# Minibinder changes against a MOSC domain protein

The target was a MOSC domain-containing protein from Pseudomonadota. Its site consisted of loops, helices and a short stretch of strand, mixing basic side chains with aromatic and aliphatic ones.

Target sequence: MTAVGLTDQTTGSAKKTLLAGRVLSLFTAEIAAHEMQQQASVRLIKGIGIEGDRYAKQEGRWSDRPKPEHQLTLIADEVLTDISQTLGINFSARECRRNIITEGIDLNLLIGKRISIGNTVIILATKLNHPCRYLERLIDKPVMEPLLGRSGLNCEILTGGIVFPGDEIKEAK

Starting binder, 77 residues: MSKSSFSIELENKEGITVTVERDPDDPSPDYPPDVLVFYVELPNGLGFQLDLEDLLEYLKTEMGKADEFLEEFRKRQ

Here is the predicted structure of the unmutated complex.
């Protein structure tokens, strides 16, 4: 079996069929359940998460059952926009409580794959995020059902670095 | 110091998986720390997360129905 689309393509043409997206906005919170704060940049640290975020690993305090995919969360702005339009509400990037909001890339196609962000960051799109009812109680909006199957990604950080809005995001080779 | 964690996975005949987890040192990014989370996954790969508050609300509803039955039974005594 050959990777027909990839093996039949040369140079830059093959790369155009794997469209690159970009980072739209970045959010963290120092304390769980507190309002997410938009950031001008975030520092991703392998094995830890985002510096200053509520779930970044504390030095010297480690789980007996670590889940590396708790390090970082992504969601596409297109999903937030669609839900807002469908429900006739404002379901914002701040309210969705994900770390990185993307534009122009289909995150579901990247499950199980490596993703590059900017020049240095590599993450593993470990699994689809499954929406939770806690979010509905927190923001008092019925967003769990419309998020089913498209609630973003839980990711592990493989190579750290600083991420900025506008950074290119794409499948890593 | 880390508190104890646990994870229990159950699957029914239809392939619905429920994983019950608590880990205060590595909590779900969707919940506050030290929450017992029920990850429900369907055979088609869709899923959602519930916490104990969601389950207690369901049980309160069902217990209310049981209480009504028991009260009617007592009246027949």
């Amino acid at each position: 079996m050959t990777a027909v689309g990839l093996t039949d393509q040369t140079t830059g043409s093959a790369k155009k069929t794997l469209l690159a997206g970009r980072v739209l906005s970045l959010f963290t919170a120092e304390i769980a359940a507190h309002e997410m704060q938009q950031q001008a940049s975030v520092r991703l640290i392998k094995g830890i998460g985002i510096e200053g975020d509520r779930y970044a690993k504390q030095e010297g305090r480690w789980s007996d059952r670590p889940k590396p995919e708790h390090q970082l969360t992504l969601i596409a702005d297109e999903v937030l926009t669609d839900i807002s339009q469908t429900l006739g509400i404002n379901f914002s990037a701040r309210e969705c409580r994900r770390n990185i909001i993307t534009e122009g890339i289909d995150l579901n196609l990247l499950i199980g794959k490596r993703i590059s962000i900017g020049n240095t960051v590599i993450i593993l799109a470990t699994k689809l995020n499954h929406p939770c009812r806690y979010l509905e109680r927190l923001i008092d909006k019925p967003v769990m059902e419309p998020l089913l199957g498209r609630s973003g990604l839980n990711c592990e950080i493989l190579t750290g670095g600083i991420v900025f809005p506008g950074d290119e995001i794409k499948e890593a080779k | 110091m880390s508190k104890s964690s646990f994870s229990i996975e159950l699957e029914n005949k239809e392939g619905i998986t429920v994983t019950v987890e608590r880990d205060p040192d590595d909590p779900s990014p969707d919940y506050p720390p030290d929450v017992l989370v029920f990850y429900v996954e369907l055979p088609n790969g869709l899923g959602f997360q519930l916490d104990l508050e969601d389950l207690l609300e369901y049980l309160k509803t069902e217990m209310g129905k049981a209480d009504e039955f028991l009260e009617e039974f007592r009246k027949r005594q």

Every structure and binding outcome described here was computed rather than measured. Each variant was built on the best design so far, called the parent, and compared with it.

## 1. D26W+G47W

Binder loop residue D26 formed a salt bridge with target K57 and hydrogen bonds with K67 and H70. G47, on binder strand 4, grazed target H130, P131 and L148. This pair of changes greatly worsened predicted binding.

No reliable pose emerged. Lost polar contacts or crowding by either tryptophan could have been responsible.

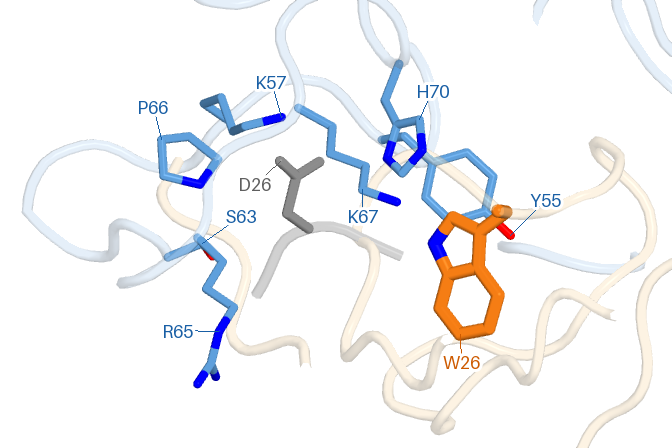
D26W is overlaid on the parent's pose near target K57, K67 and H70, with the old side chain gray, the new one orange and target residues blue. In every panel, a dashed line is a polar contact in that particular model; a bond that most other predictions lack is treated as absent in the text.

## 2. S5Q

Binder loop residue S5 lay just within reach of target D64 and R65. Introducing S5Q decreased predicted affinity.

Q5 packed against target W62, while binder D23 and D25 lost target S63 and D26 lost its hydrogen bond to target K67. The longer side chain may have unsettled that loop.

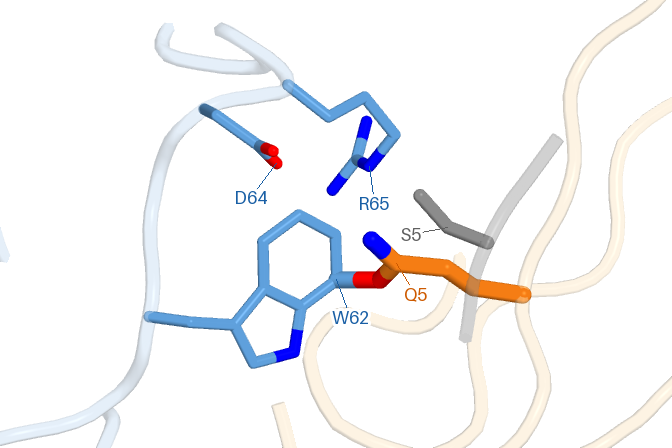
S5Q is shown with target W62, D64 and R65.

## 3. D54E+Y58W

On binder helix 1, D54 touched target R133 and formed a salt bridge with R137, while Y58 had no consistent contact. The variant gave a predicted affinity gain and became the parent.

E54 kept both contacts and also packed against R137, and W58 brushed R133. The pose shifted, bringing binder Y39 onto target H130 and binder L46 onto target G149. Glutamate's extra reach may have helped, but the changes were not separated.

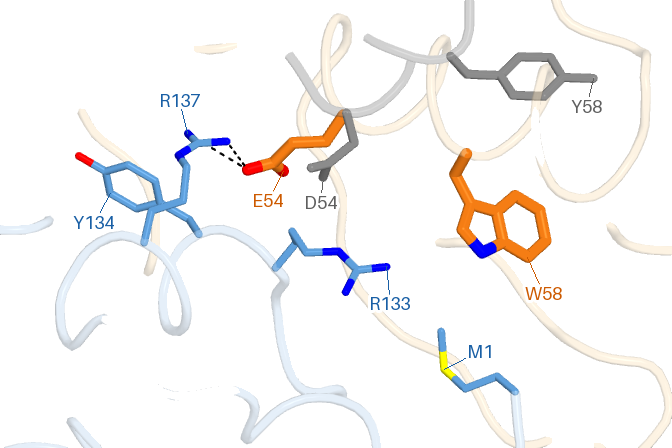
D54E+Y58W is shown with target R133, Y134 and R137.

## 4. Y31F+L46G

Binder loop residue Y31 rested on target C132 and Y134 and hydrogen-bonded to the Y134 backbone. L46, on binder strand 4, covered target L148 and G149. The computed consequence was much weaker binding.

The variant had no dependable pose. Removing the tyrosine hydroxyl, the leucine's packing or both may explain this, and glycine also tends to destabilize strands.

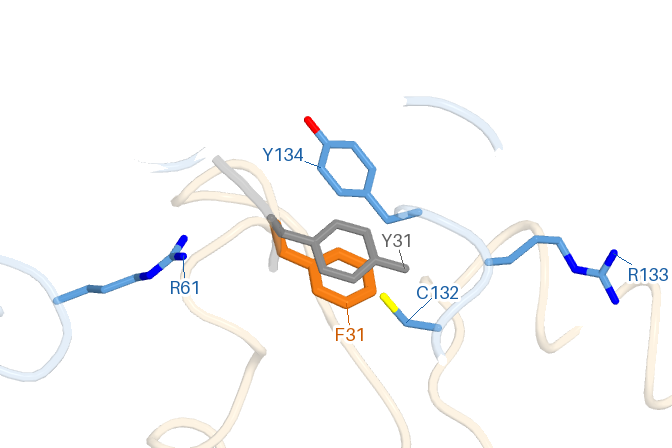
Y31F is shown with target R61, C132 and Y134.

## 5. P27A

Binder loop residue P27 made marginal contact with target W62. When P27A was applied, predicted binding went up, and the change was carried forward.

A27 packed against W62 in a shifted pose, where binder D30 gained a hydrogen bond to the target A33 backbone. Removing the proline ring probably let the loop settle more closely.

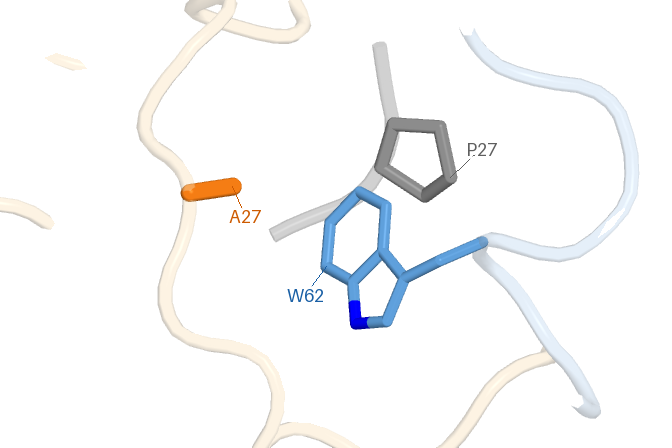
P27A is shown beside target W62, with the old binder overlaid on the new pose.

## 6. Q49Y+E54D

Q49, on binder strand 4, paired backbones with target P131 and R133 and touched C132. Binder E54 engaged target R133 and R137. The modelled interaction kept about the parent's strength, so the parent stayed.

Y49 added packing on target H130 and D54 kept the salt bridge, but binder A27 lost target W62. Gains and losses may have cancelled.

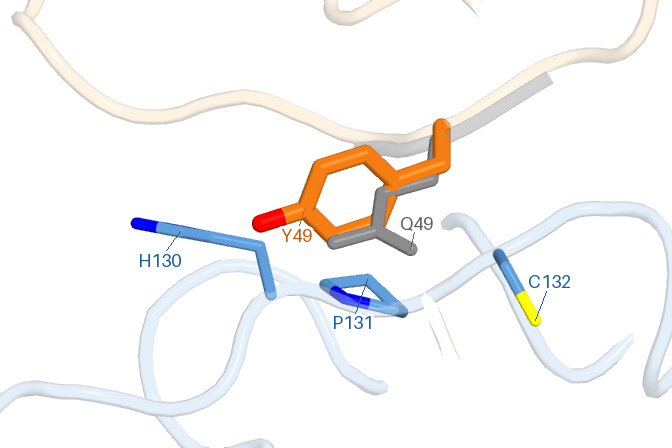
Q49Y is shown with target H130, P131 and C132.

## 7. S28L+L50E

Binder loop residue S28 skimmed target W62 and C132, and strand residue L50 lay against target R133 and M144. Together these changes sharply worsened predicted binding.

L28 packed against C132. E50 gained a salt bridge with R133 but lost M144, and binder P32 lost target R61 and Y134. A charge in a partly nonpolar spot, or added bulk in the loop, plausibly outweighed the new contacts.

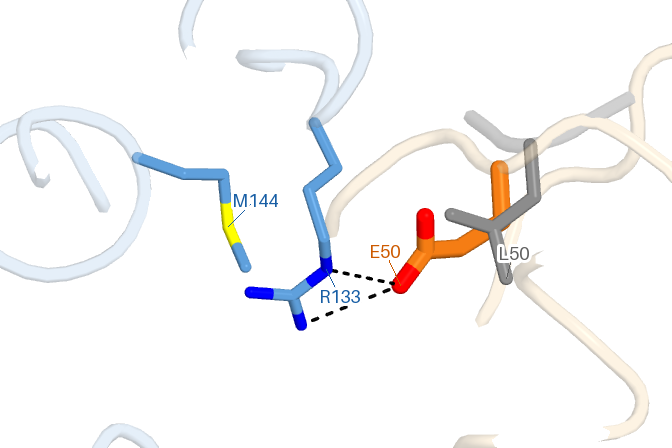
L50E is shown with target R133 and M144.

## 8. P29F+D30F

In the binder loop, P29 touched target R54, Y55 and W62. Binder D30 contacted target A33 and Y134 and formed salt bridges with R54 and R97. Introducing both phenylalanines greatly decreased predicted affinity.

The binder could not be placed with confidence. Losing the carboxylate between two arginines was a likely cause, although either ring might also have clashed.

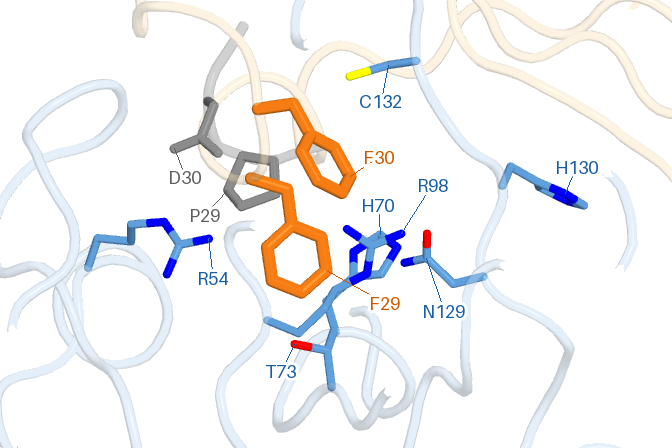
P29F+D30F is shown with target R54, H70, N129 and C132.

## 9. Y31Q

Binder Y31 lay against target C132 and Y134. The variant gave a large predicted affinity loss.

Q31 retained only Y134, and binder A27, P29 and D30 each lost packing. The aromatic ring apparently supported the surrounding loop in a way flexible glutamine could not.

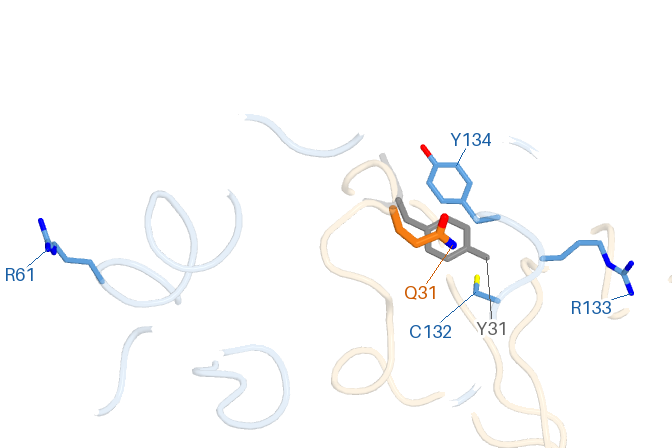
Y31Q is shown with target C132, R133 and Y134.

## 10. V35T

The backbone of binder loop residue V35 hydrogen-bonded to target R61. The predicted consequence of V35T was far weaker binding.

T35 made no lasting contact, the pose shifted, and binder A27 and P29 lost target W62 and R54, respectively. Threonine is close to valine in size, so its polarity may have disturbed this parent's loop conformation.

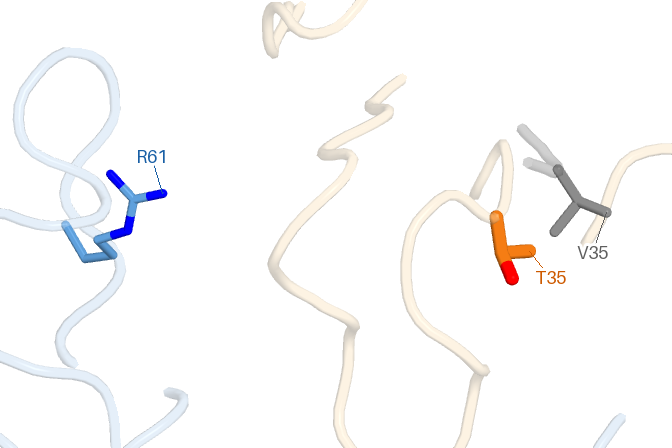
V35T is shown with target R61.

## 11. D25E

Binder loop residue D25 sat near the like-charged target E69. With D25E applied, predicted binding stayed about flat, and the change was not kept.

E25 added a backbone hydrogen bond to target H70 but remained near E69, so any repulsion presumably persisted.

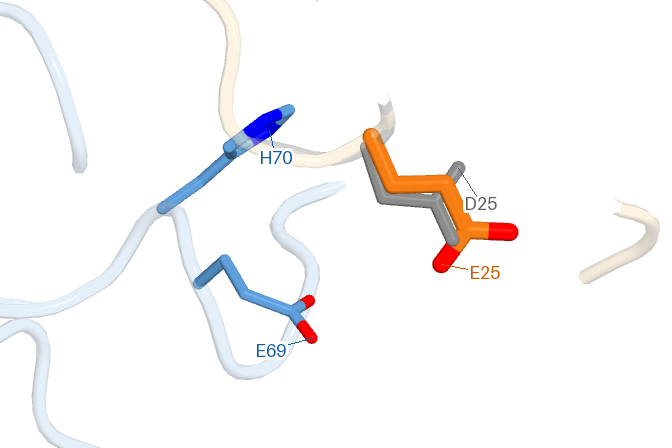
D25E is shown with target E69 and H70.

## 12. S28P+Y39F+Q49Y

Binder S28 grazed target W62 and C132, Y39 on strand 3 touched target H130, and Q49 paired backbones with target P131 and R133. The modelled interaction gained strength, and this variant became the parent.

P28 packed against C132, F39 kept H130, and Y49 added H130 packing while preserving the pairing. Binder D23, D25 and D26 gained polar contacts with target K67, S63 and H70, respectively. Proline may have stiffened the loop favorably, but no single change could be credited.

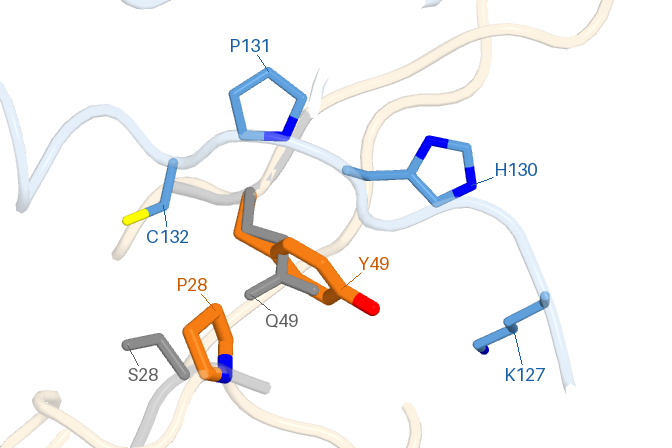
S28P and Q49Y are shown with target H130, P131 and C132.

## 13. E54D+R76N

Binder E54 engaged target R133 and R137, while R76 on binder helix 2 had no regular partner. This pair left predicted binding about the same and was not adopted.

D54 kept both contacts and N76 gained none, suggesting that the shorter acid sufficed.

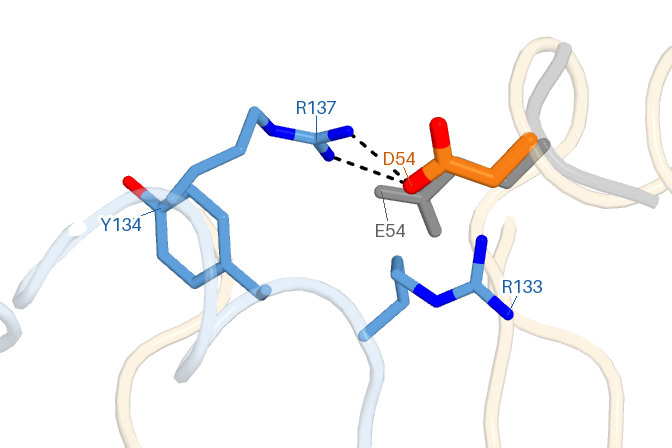
E54D is shown with target R133, Y134 and R137.

## 14. P29I

Binder P29 rested against target R54. Introducing P29I left predicted affinity essentially unchanged, and the parent stayed.

I29 also reached target W62, while binder L46 lost target L148, possibly an even trade in nonpolar packing.

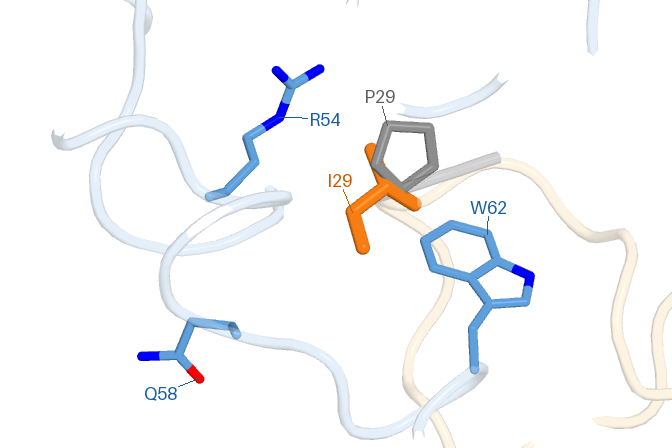
P29I is shown with target R54, Q58 and W62.

## 15. R22Y+V35T

Neither R22, on binder strand 2, nor V35 consistently touched the target in this parent. The variant gave roughly equal predicted affinity and was set aside.

Neither new residue made steady contact. Unlike in variant 10, V35 had no bond to target R61 to lose, which may explain the tolerance, although compensation by R22Y was not excluded.

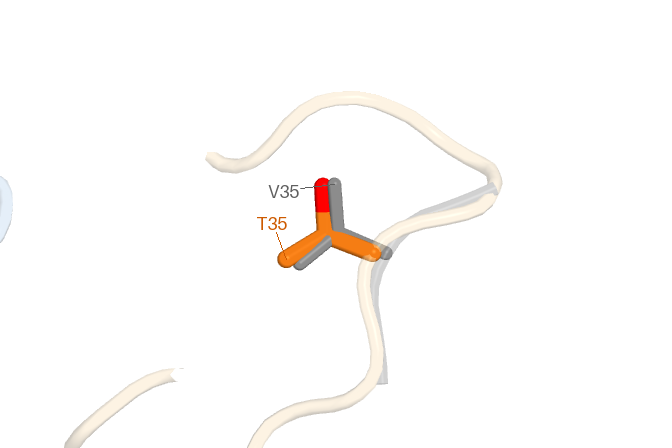
V35T is shown with no target residue close enough to draw.

## 16. P29I+E62K

Binder P29 touched target R54, and E62 on binder helix 1 had no stable contact. As for the computed result, binding held about level, and the parent remained.

I29 spread across target R54, Y55 and W62, while K62 found no partner. Binder D26 lost its hydrogen bond to target H70 and binder L46 lost target L148, perhaps offsetting the extra packing.

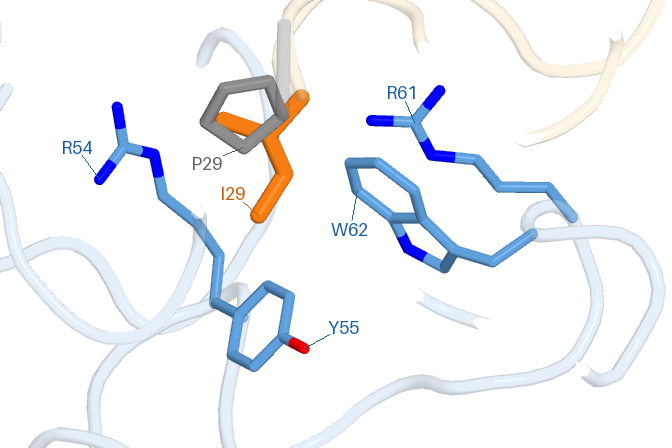
P29I is shown with target R54, Y55 and W62.

## 17. E54D

Binder E54 lay against target R133 and formed a salt bridge with R137. When E54D was applied alone, predicted binding stayed roughly flat, and E54 was retained.

D54 made the same contacts, so charge seemed to matter more than length in this parent.

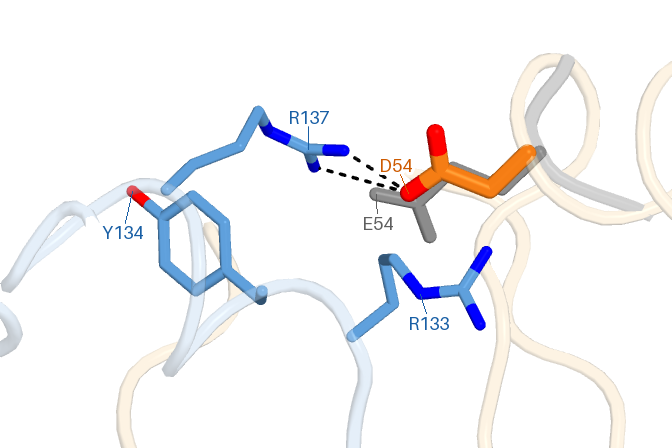
E54D is shown beside target R133, Y134 and R137.

## The best design and what the predictions favored

Variant 12 was the best overall, carrying P27A+S28P+Y39F+Q49Y+D54E+Y58W. Its predicted binding was far better than the starting binder's, and its interface was modelled with confidence.

Final sequence: MSKSSFSIELENKEGITVTVERDPDDAPPDYPPDVLVFFVELPNGLGFYLDLEELLEWLKTEMGKADEFLEEFRKRQ

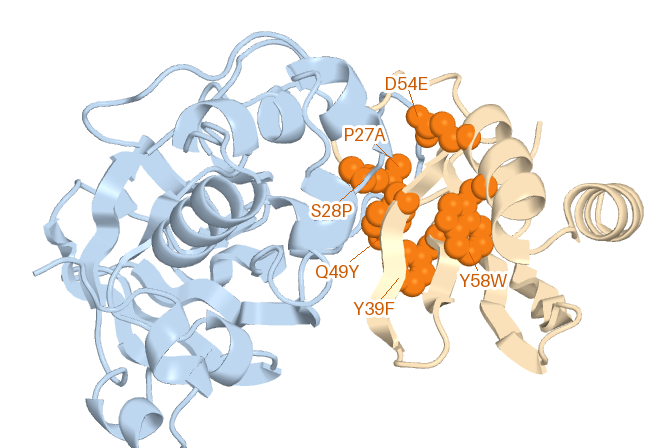
The final complex is shown with the target pale blue, the binder pale orange and side chains that differ from the start as orange spheres.

The predictions favored a binder strand paired with the backbone of target P131 and R133 through position 49. Around it, aromatic F39 and Y49 met target H130, while hydrophobic L46 and F48 together covered target M144, L148 and G149. Binder acids at 51 and 54 paired with target R137, with either aspartate or glutamate serving at 54.

The binder loop from 23 to 32 carried the rest. There the models favored acids facing target R65 and K67, D30 between target R54 and R97, alanine at 27 against target W62, and an aromatic ring at 31 against target C132 and Y134. Proline fitted at 28, and position 29 accepted proline or isoleucine.

The predictions argued against glutamine at binder positions 5 and 31, and against V35T where that backbone held target R61. Bulky aromatics replacing D26 or D30, glycine at 46 and a charge at 50 also looked unfavorable, though each was tested only alongside another change.